Student: Which surface of the target does this 63-residue minibinder cover? The target is the UPF0235 protein DC049_18870 from Spirochaetota, and the sequence may be one domain of it.

Target sequence: MTDLSEKNGCLYFPVKVKASARKSGAEVKNNILVLKVNAPPSAGKANKAALYLLSEIFHSPVSDFSLDRGAAARHKLICWQRGNRQKFIDTVKNL
Starting binder: SAAFRRELGDFLRILRPFNPGLPEEEFADLAEEVVADWTAAERGEPPPSDEENERRRRARRAQ

Structure prediction before any mutation:
């Protein structure tokens, strides 16, 4: 019971969201999943765009992803319902 | 504020087990970047640039 990243049917994982990108996309850089979104940083637009990008990347409904922590910051904690570490690793490996 | 510190602490506590094989120096780099970003957001300030974050990483290694 020491793996705090998997609980309540959710995989918790960190992301860094970069708003106002010309082209949306994802990459791992400096040991964190970076989500580049073509949306402004204000009014929750970048946050919403990040969840839709995650839906695309992980081939899961957008409703399975939620923002658990860090709404006002670039580094955020995501909850992925029905996600797990192996699915995360397999997906991120092929970016 | 106490809420800010609690939320940040919760994030950092999950960050380590999500990255279990990460060397301590590289984890410290990531953790410091998260802390700086959240602190700037709490103060209504722009976050450190990618260049500033890179500079801070190099400085930590130089000690």
């Amino acid at each position: 019971m020491t793996d705090l990243s998997e609980k309540n049917g959710c995989l918790y994982f960190p992301v860094k969201v970069k708003a106002s990108a010309r082209k949306s996309g994802a990459e791992v850089k400096n040991n964190i999943l970076v989500l580049k979104v073509n949306a402004p940083p204000s009014a929750g637009k970048a946050n919403k765009a990040a969840l839709y990008l995650l839906s695309e990347i992980f081939h899961s409904p957008v409703s399975d992803f939620s923002l658990d922590r860090g709404a006002a910051a670039r580094h955020k904690l995501i909850c992925w319902q029905r996600g797990n570490r192996q699915k995360f690793i397999d997906t991120v490996k092929n970016l | 504020s106490a809420a800010f510190r609690r939320e940040l602490g919760d994030f950092l506590r999950i960050l380590r087990p999500f990255n279990p094989g990460l060397p301590e120096e590289e984890f410290a780099d990531l953790a410091e970047e998260v802390v700086a970003d959240w602190t700037a957001a709490e103060r209504g300030e722009p976050p450190p640039s990618d260049e500033e974050n890179e500079r801070r990483r190099r400085a930590r290694r130089a000690q």

Tutor: It covers a greasy patch ringed by positive charge. Target strands supply L11, Y12, F13, P14 and I32, with L77 and H75 nearby. Around them sit K16, K18, R69, R74 and R85, the loop residues T2 to S5, N30 and N31, and F88 on a helix. The binder lays helix 1 over the greasy part, with F11, I14, L15 and F18, while helix 2 and helix 3 bring acids to the charged rim. Structures and outcomes alike are computed here, and no experiment has checked them.

Student: The first round is P20->L/D50->Y. P20, in the loop after helix 1, only grazes the target's R85. D50, on helix 3, forms salt bridges with the target's K16, K18 and R74. How does the pair fare?

Tutor: It is strongly disfavored by the calculation, so the starting design remains the incumbent. Y50 has no steady contact, and L20 merely comes near the target's I89. The binder also loses F18's backbone H-bond to R85 and E26's H-bond to N31. A likely reason is that tyrosine has no negative charge to offer three positive residues, though the two replacements are not separated.

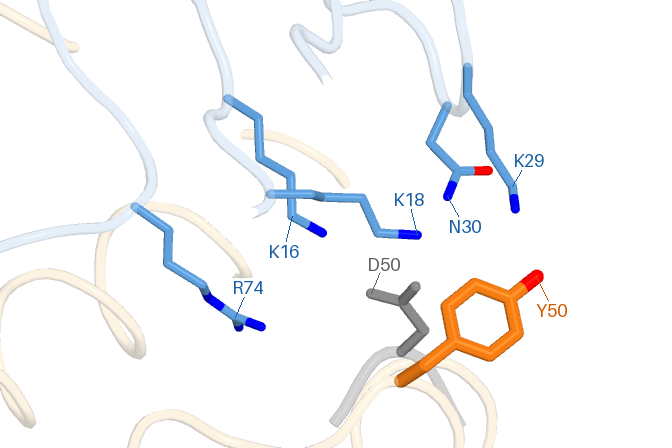
Close-up of D50->Y, with the old side chain gray, the new one orange and target residues K16, K18, K29, N30 and R74 blue. Dashes in these pictures mark polar contacts in a single prediction; the text goes by what most predictions agree on, which may be fewer bonds.

Student: Next is F18->L/E33->R. F18, near the end of helix 1, packs against the target's S5, L11, F13, P14 and F88, and its backbone H-bonds to R85. E33, on helix 2, pairs with K16 and touches H75. What changes?

Tutor: This version is expected to be a much weaker binder, and the incumbent stays. L18 still reaches Y12, F13 and P14, but loses S5, L11, F88 and the backbone H-bond. R33 turns to N30 instead, packing there and H-bonding to its backbone. All three D50 salt bridges vanish too. My inference is that a positive charge at 33 is unwelcome so close to K16.

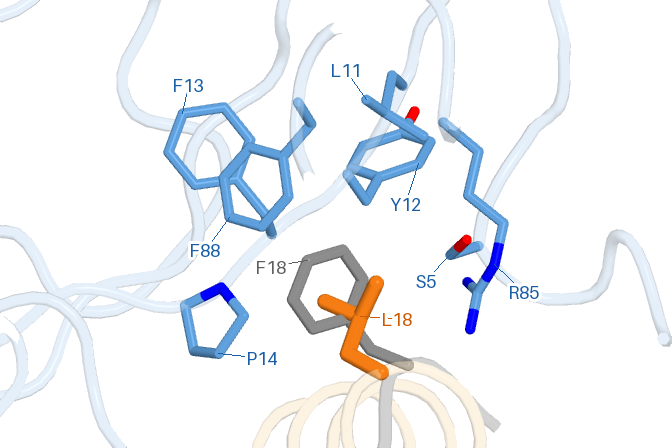
Close-up of F18->L, with target residues S5, L11, Y12, F13, P14, R85 and F88.

Student: Now F18->Y/E26->R/V34->I, again on the starting design. E26 and V34 are both on helix 2; E26 H-bonds to the target's N31, and V34 packs against H75. Does a tyrosine do the work of F18?

Tutor: Not in this combination, which is predicted to diminish binding greatly; the incumbent is unchanged. The whole binder shifts, leaving Y18 against the target's I89 and K93. R26 finds no steady partner, while I34 keeps H75. Elsewhere, E7 loses R69 and I14 loses S5. Tyrosine's hydroxyl may sit poorly in a greasy patch, but three replacements share this result.

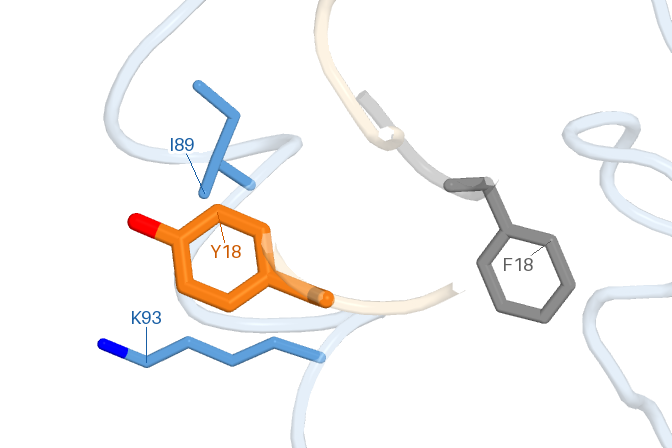
Close-up of F18->Y, with the old binder laid onto the new pose and target residues I89 and K93.

Student: The next round is P17->D/A36->R. P17 is on helix 1 beside F18, and its backbone H-bonds to R85. A36, on helix 2, has no steady contact with the target. What happens?

Tutor: Very little: the calculation neither favors nor disfavors it, and the incumbent stays. D17 packs on the target's T2 but gives up the backbone H-bond to R85. F18's backbone H-bond to R85, E26's H-bond to N31 and I14's contact with S5 also go, while R36 touches nothing steadily. The contacts don't explain why those losses cost so little.

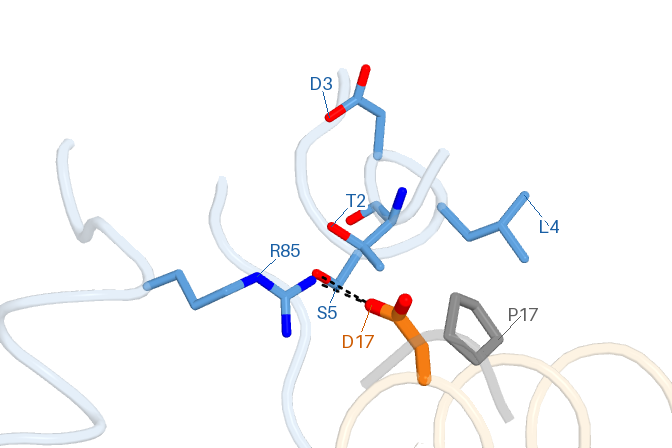
Close-up of P17->D, with target residues T2, D3, L4, S5 and R85.

Student: F18->K/N53->D follows. F18 has the same greasy neighbors as before, and N53, on helix 3, just grazes K16. Can a lysine live at 18?

Tutor: The pair is strongly disfavored, and the incumbent holds. K18 makes no steady contact at all. D53 does gain a salt bridge with the target's R74, and F11 reaches R69, but F11 loses P14 and I14 loses S5. A charged side chain is probably a poor match for the greasy surface that F18 covers.

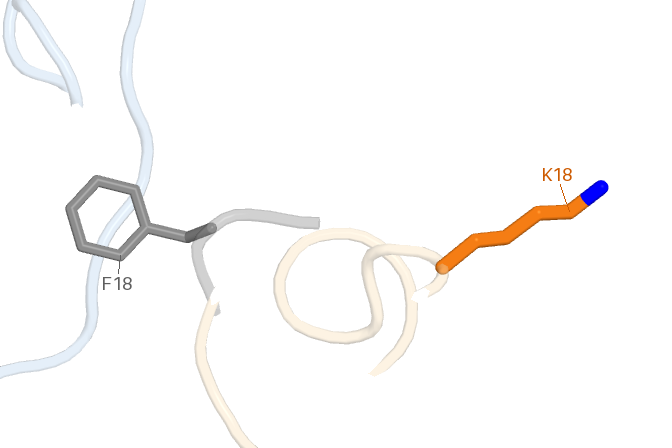
Close-up of F18->K, with the old binder laid onto the new pose and no target residue close enough to be drawn.

Student: Next, E26->M/A41->T, both on helix 2. E26 H-bonds to N31, and A41 nestles against the target's A72 and A73.

Tutor: This one is disfavored, plainly rather than drastically, so the incumbent stays. T41 keeps both alanines, whereas M26 only brushes N31. The likely cost is the lost H-bond, which methionine's side chain cannot replace, although the round doesn't test either replacement alone.

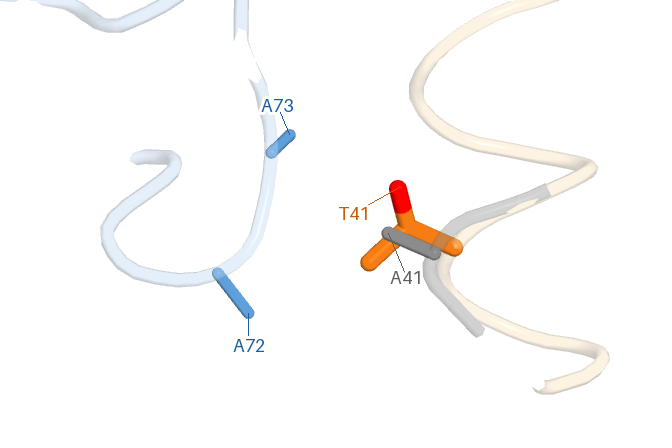
Close-up of A41->T, with target residues A72 and A73.

Student: Position 17 comes up again in D10->E/P17->D/N19->L. D10, on helix 1, packs on R69 and forms a salt bridge with it. P17 offers its backbone H-bond to R85, and N19, in the loop, grazes N31. How does this trio do?

Tutor: It is favored by the calculation and becomes the incumbent. E10 keeps both contacts with R69. D17 keeps the backbone H-bond to R85, and its side chain now packs on L4 and H-bonds to L4's backbone, despite lying close to the like charge of D3. L19 grazes N31 and R85. E7 trades packing on R69 for a backbone H-bond to it, and F11 gains R69, while I14 loses Y12 and D50 loses its R74 salt bridge. D17's new polar contact may help, but the trio shares the credit.

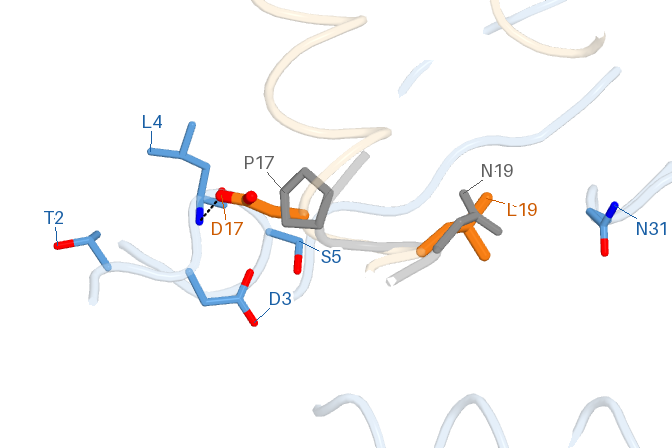
Close-up of P17->D/N19->L, with target residues T2, D3, L4, S5 and N31.

Student: On that new incumbent, the next round is E25->I/A28->L. Both residues are on helix 2, and neither steadily touches the target. Can they matter?

Tutor: The pair is predicted to boost binding, and it is carried forward as the incumbent. Yet I25 and L28 touch the target no more than their predecessors did. The one gain listed is D37 packing on A73, so the contacts don't really explain the improvement.

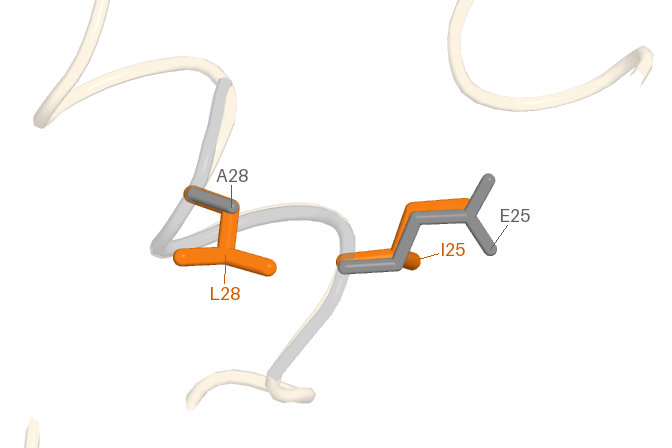
Close-up of E25->I/A28->L, with no target residue close enough to be drawn.

Student: Then F11->M/E33->P. In the incumbent, F11 on helix 1 packs against P14, R69, H75, K76 and L77. E33 still pairs with K16 and touches H75.

Tutor: The double replacement is expected to be a weaker binder, so the incumbent stays. M11 holds on to L77 alone, and P33 barely meets H75. Proline has no charge to pair with K16, which is a likely part of the loss; the share due to methionine is unknown.

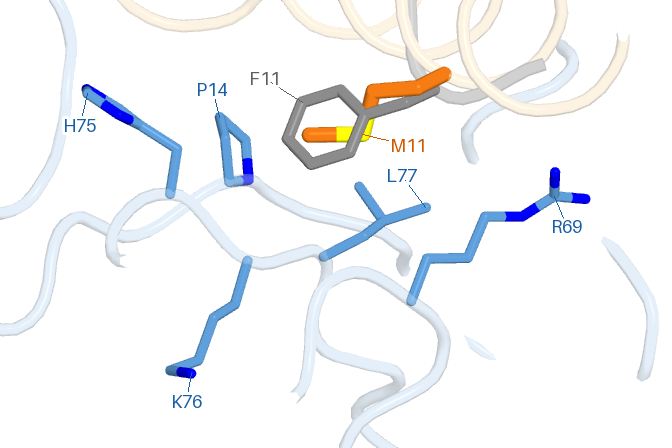
Close-up of F11->M, with target residues P14, R69, H75, K76 and L77.

Student: What about L15->W/D37->Y? L15, on helix 1, packs on P14. D37, on helix 2, packs on A73, R74 and H75, and its side chain H-bonds to H75 and to the backbone of R74 and H75.

Tutor: The calculation strongly disfavors it, and the incumbent remains. W15 actually gains I32 and H75 while keeping P14. Y37 still packs on R74 and H75, but every H-bond from that side chain is gone. F11 also loses P14, and I14 loses S5. I infer that tyrosine cannot stand in for the compact acid at 37, though the tryptophan may contribute to the damage.

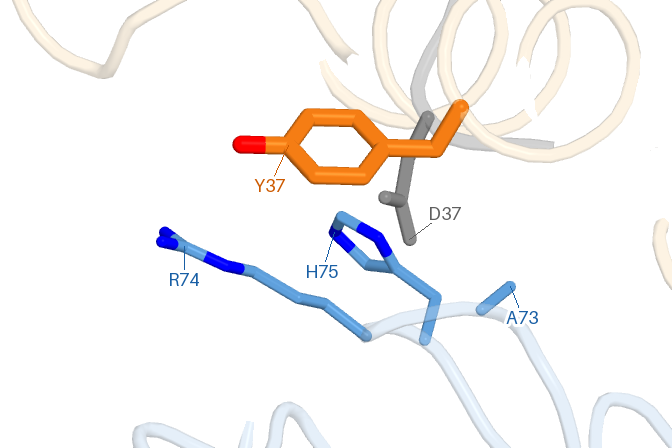
Close-up of D37->Y, with target residues A73, R74 and H75.

Student: A gentler change at 37 appears in L22->F/D37->E/D50->F. L22, in the loop, packs on N31, and D50 now pairs with K16 and K18. Does keeping the acid at 37 rescue things?

Tutor: No, this is predicted to diminish binding severely, and the incumbent is kept. E37 retains the H-bonds and adds a salt bridge with R74, though it no longer packs on H75. F22 keeps N31. F50, however, has no steady contact, and F11 loses R69. The plainest suspect is the missing negative charge opposite two lysines, but three replacements are entangled.

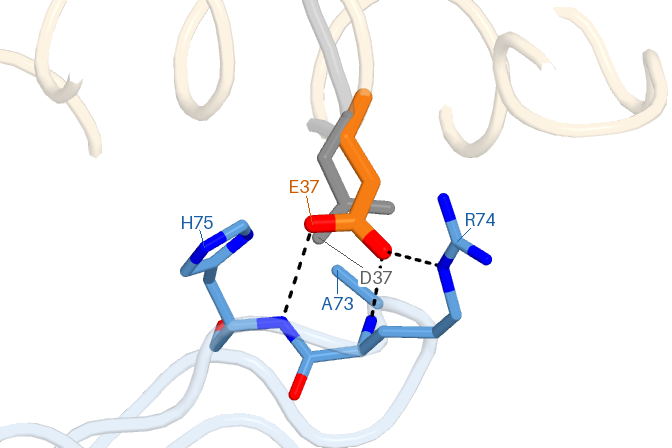
Close-up of D37->E, with target residues A73, R74 and H75.

Student: Now L15->T/D17->S. L15 sits on P14; D17 packs on D3 and L4, H-bonds to L4's backbone, and lies near D3's like charge. Its own backbone H-bonds to R85.

Tutor: The prediction barely moves, so the incumbent stays. T15 still packs on P14. S17 keeps its contacts with L4 and the backbone H-bond to R85, and it H-bonds to D3. Against that, E7 loses its backbone H-bond to R69, E10 its salt bridge there, and F11 its packing there. Removing the like charge near D3 may offset those losses.

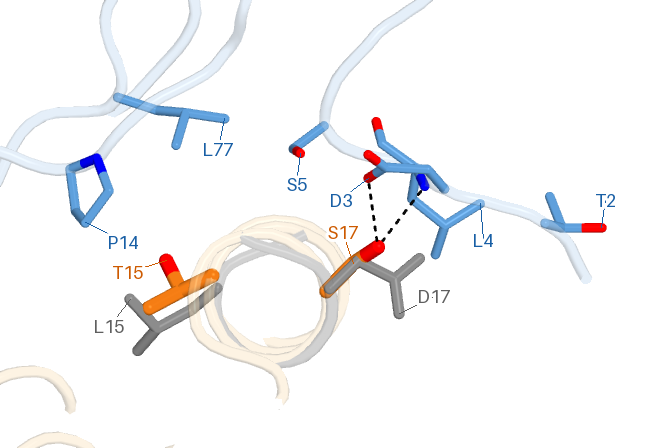
Close-up of L15->T/D17->S, with target residues T2, D3, L4, S5, P14 and L77.

Student: Position 15 returns in L15->F/R57->I. R57, on helix 3, only grazes N30. Would a ring on P14 be useful?

Tutor: This pair is strongly disfavored; the incumbent is untouched. F15 packs on P14 and adds I32, while I57 touches nothing steadily. E7 loses its backbone H-bond to R69, D17 loses D3, and L22 loses N31. The ring may simply be too bulky for this spot, so an extra contact need not mean a better design.

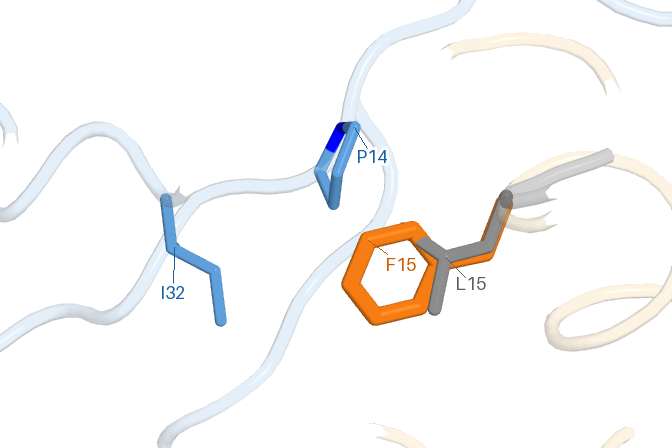
Close-up of L15->F, with target residues P14 and I32.

Student: F11->Y/L28->A is next. F11 has its five neighbors, P14, R69, H75, K76 and L77, and L28 has none. Does the added hydroxyl matter?

Tutor: Overall, the calculation sees no real difference, and the incumbent stays. Y11 keeps every neighbor except P14 and H-bonds to K76's backbone. E33 gains an H-bond to H75, whereas D37 loses its own H-bond to H75 and its packing on A73, and E7 loses its backbone H-bond to R69. Tyrosine keeps the aromatic ring, which probably explains why it is tolerated.

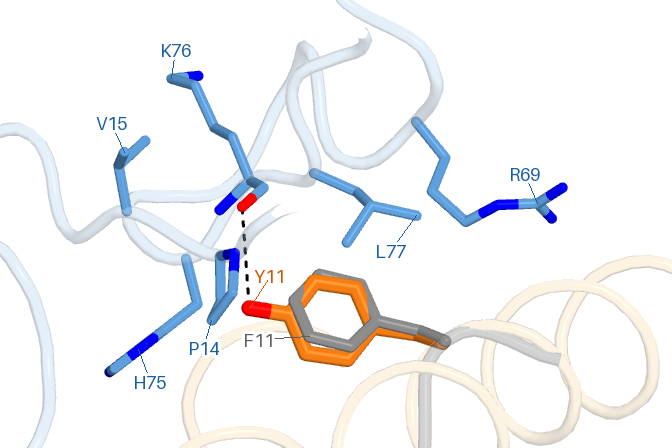
Close-up of F11->Y, with target residues P14, V15, R69, H75, K76 and L77.

Student: Next comes E7->W/W38->Q/P48->I. E7, on helix 1, has a salt bridge and a backbone H-bond to R69. W38, on helix 2, packs on R69, G70 and A73 and H-bonds to H75's backbone. P48, in the loop, gives a backbone H-bond to R74.

Tutor: The trio is disfavored, so the incumbent holds. W7 only skims D68 and R69. Q38 keeps the H-bond to H75's backbone but loses all the packing, and I48 keeps its backbone H-bond. D17 gains H-bonds to S5, while F11 loses P14 and E10 stops packing on R69. Glutamine is smaller and lacks tryptophan's broad rings, a plausible but unisolated cause.

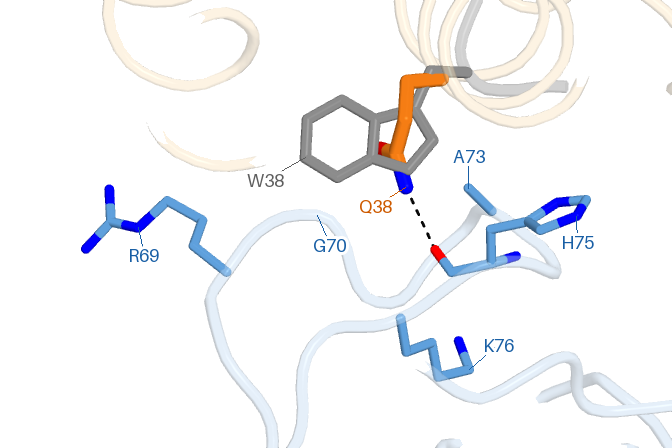
Close-up of W38->Q, with target residues R69, G70, A73, H75 and K76.

Student: D37->E returns with a different partner in D37->E/P48->F. D37 has its packing and H-bonds around A73, R74 and H75; P48 has its backbone H-bond to R74.

Tutor: It is expected to be a far weaker binder, and the incumbent stays. E37 packs on R74 and H75 and forms a salt bridge with R74, but loses A73 and all the earlier H-bonds. F48 retains the backbone H-bond. Glutamate's extra length may suit this site less well than aspartate, though F48 could also be at fault.

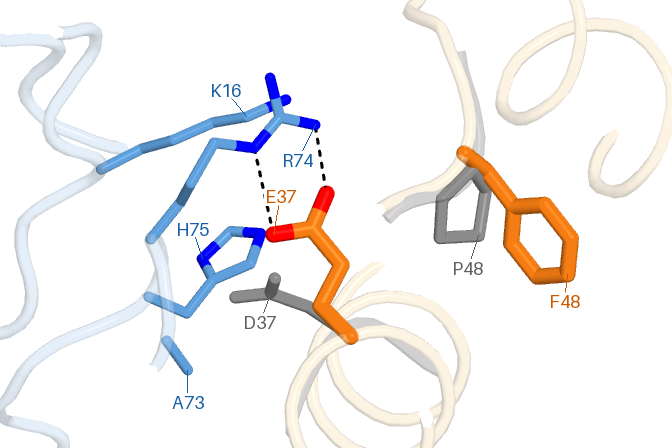
Close-up of D37->E/P48->F, with target residues K16, A73, R74 and H75.

Student: And R5->E/L28->A/E45->L? These lie on helix 1, helix 2 and a loop, and none steadily touches the target.

Tutor: The result is essentially level, and the incumbent is retained. The new residues make no steady contacts either, though E33 gains an H-bond to H75. Their distance from the target probably explains the small effect.

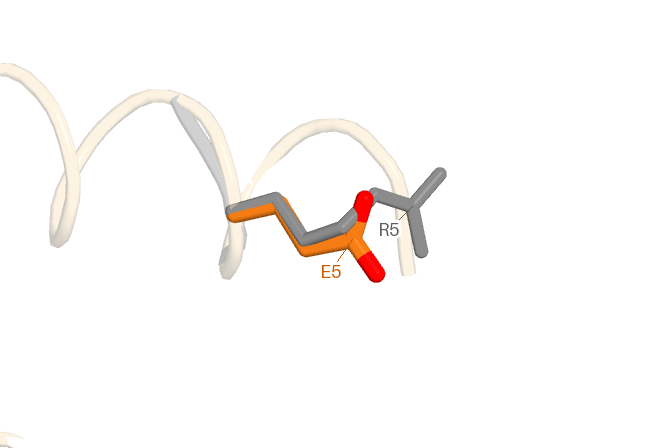
Close-up of R5->E, with no target residue close enough to be drawn.

Student: So which design stands as the overall best?

Tutor: The one carrying D10->E/P17->D/N19->L and E25->I/A28->L. It is strongly favored over the starting design, and its predicted interface is confident.

Final binder: SAAFRRELGEFLRILRDFLPGLPEIEFLDLAEEVVADWTAAERGEPPPSDEENERRRRARRAQ

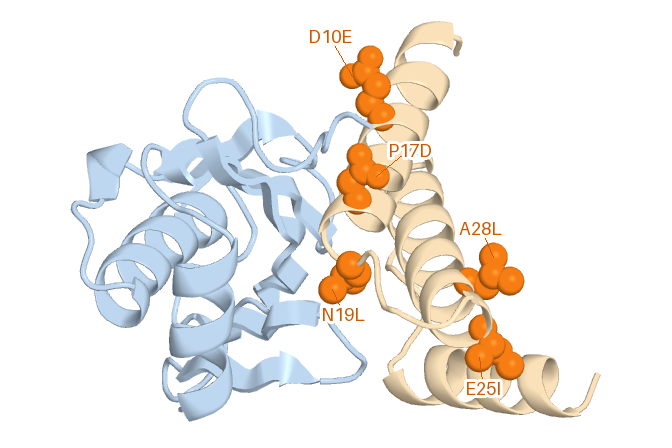
The whole final complex, with the target pale blue, the binder pale orange and the side chains that differ from the start shown as orange spheres.

Student: What does this target want from a binder?

Tutor: The predictions favor a greasy helix 1 framed by acids. Position 18 wants phenylalanine against L11, F13, P14 and F88: leucine, tyrosine and lysine all appear in strongly disfavored rounds, though always with companions. Position 11 favors an aromatic ring, and tyrosine is tolerated. Position 15 accepts leucine or threonine on P14, while the rounds with tryptophan or phenylalanine there do badly.

Around the rim, acids at 7 and 10 answer R69, E33 answers K16, and D50 answers K16 and K18. Aspartate looks best at 37, W38 supplies broad packing, and E26 reaches N31. Position 17 can be aspartate or serine near L4. Avoid placing positive charge near K16, or trading the acid at 50 for an uncharged ring. Residues that never touch the target can still shift the prediction, as 25 and 28 do together, but returning 28 to alanine changes little in either round that includes it. Since every round joins several replacements, these are leanings to test one at a time.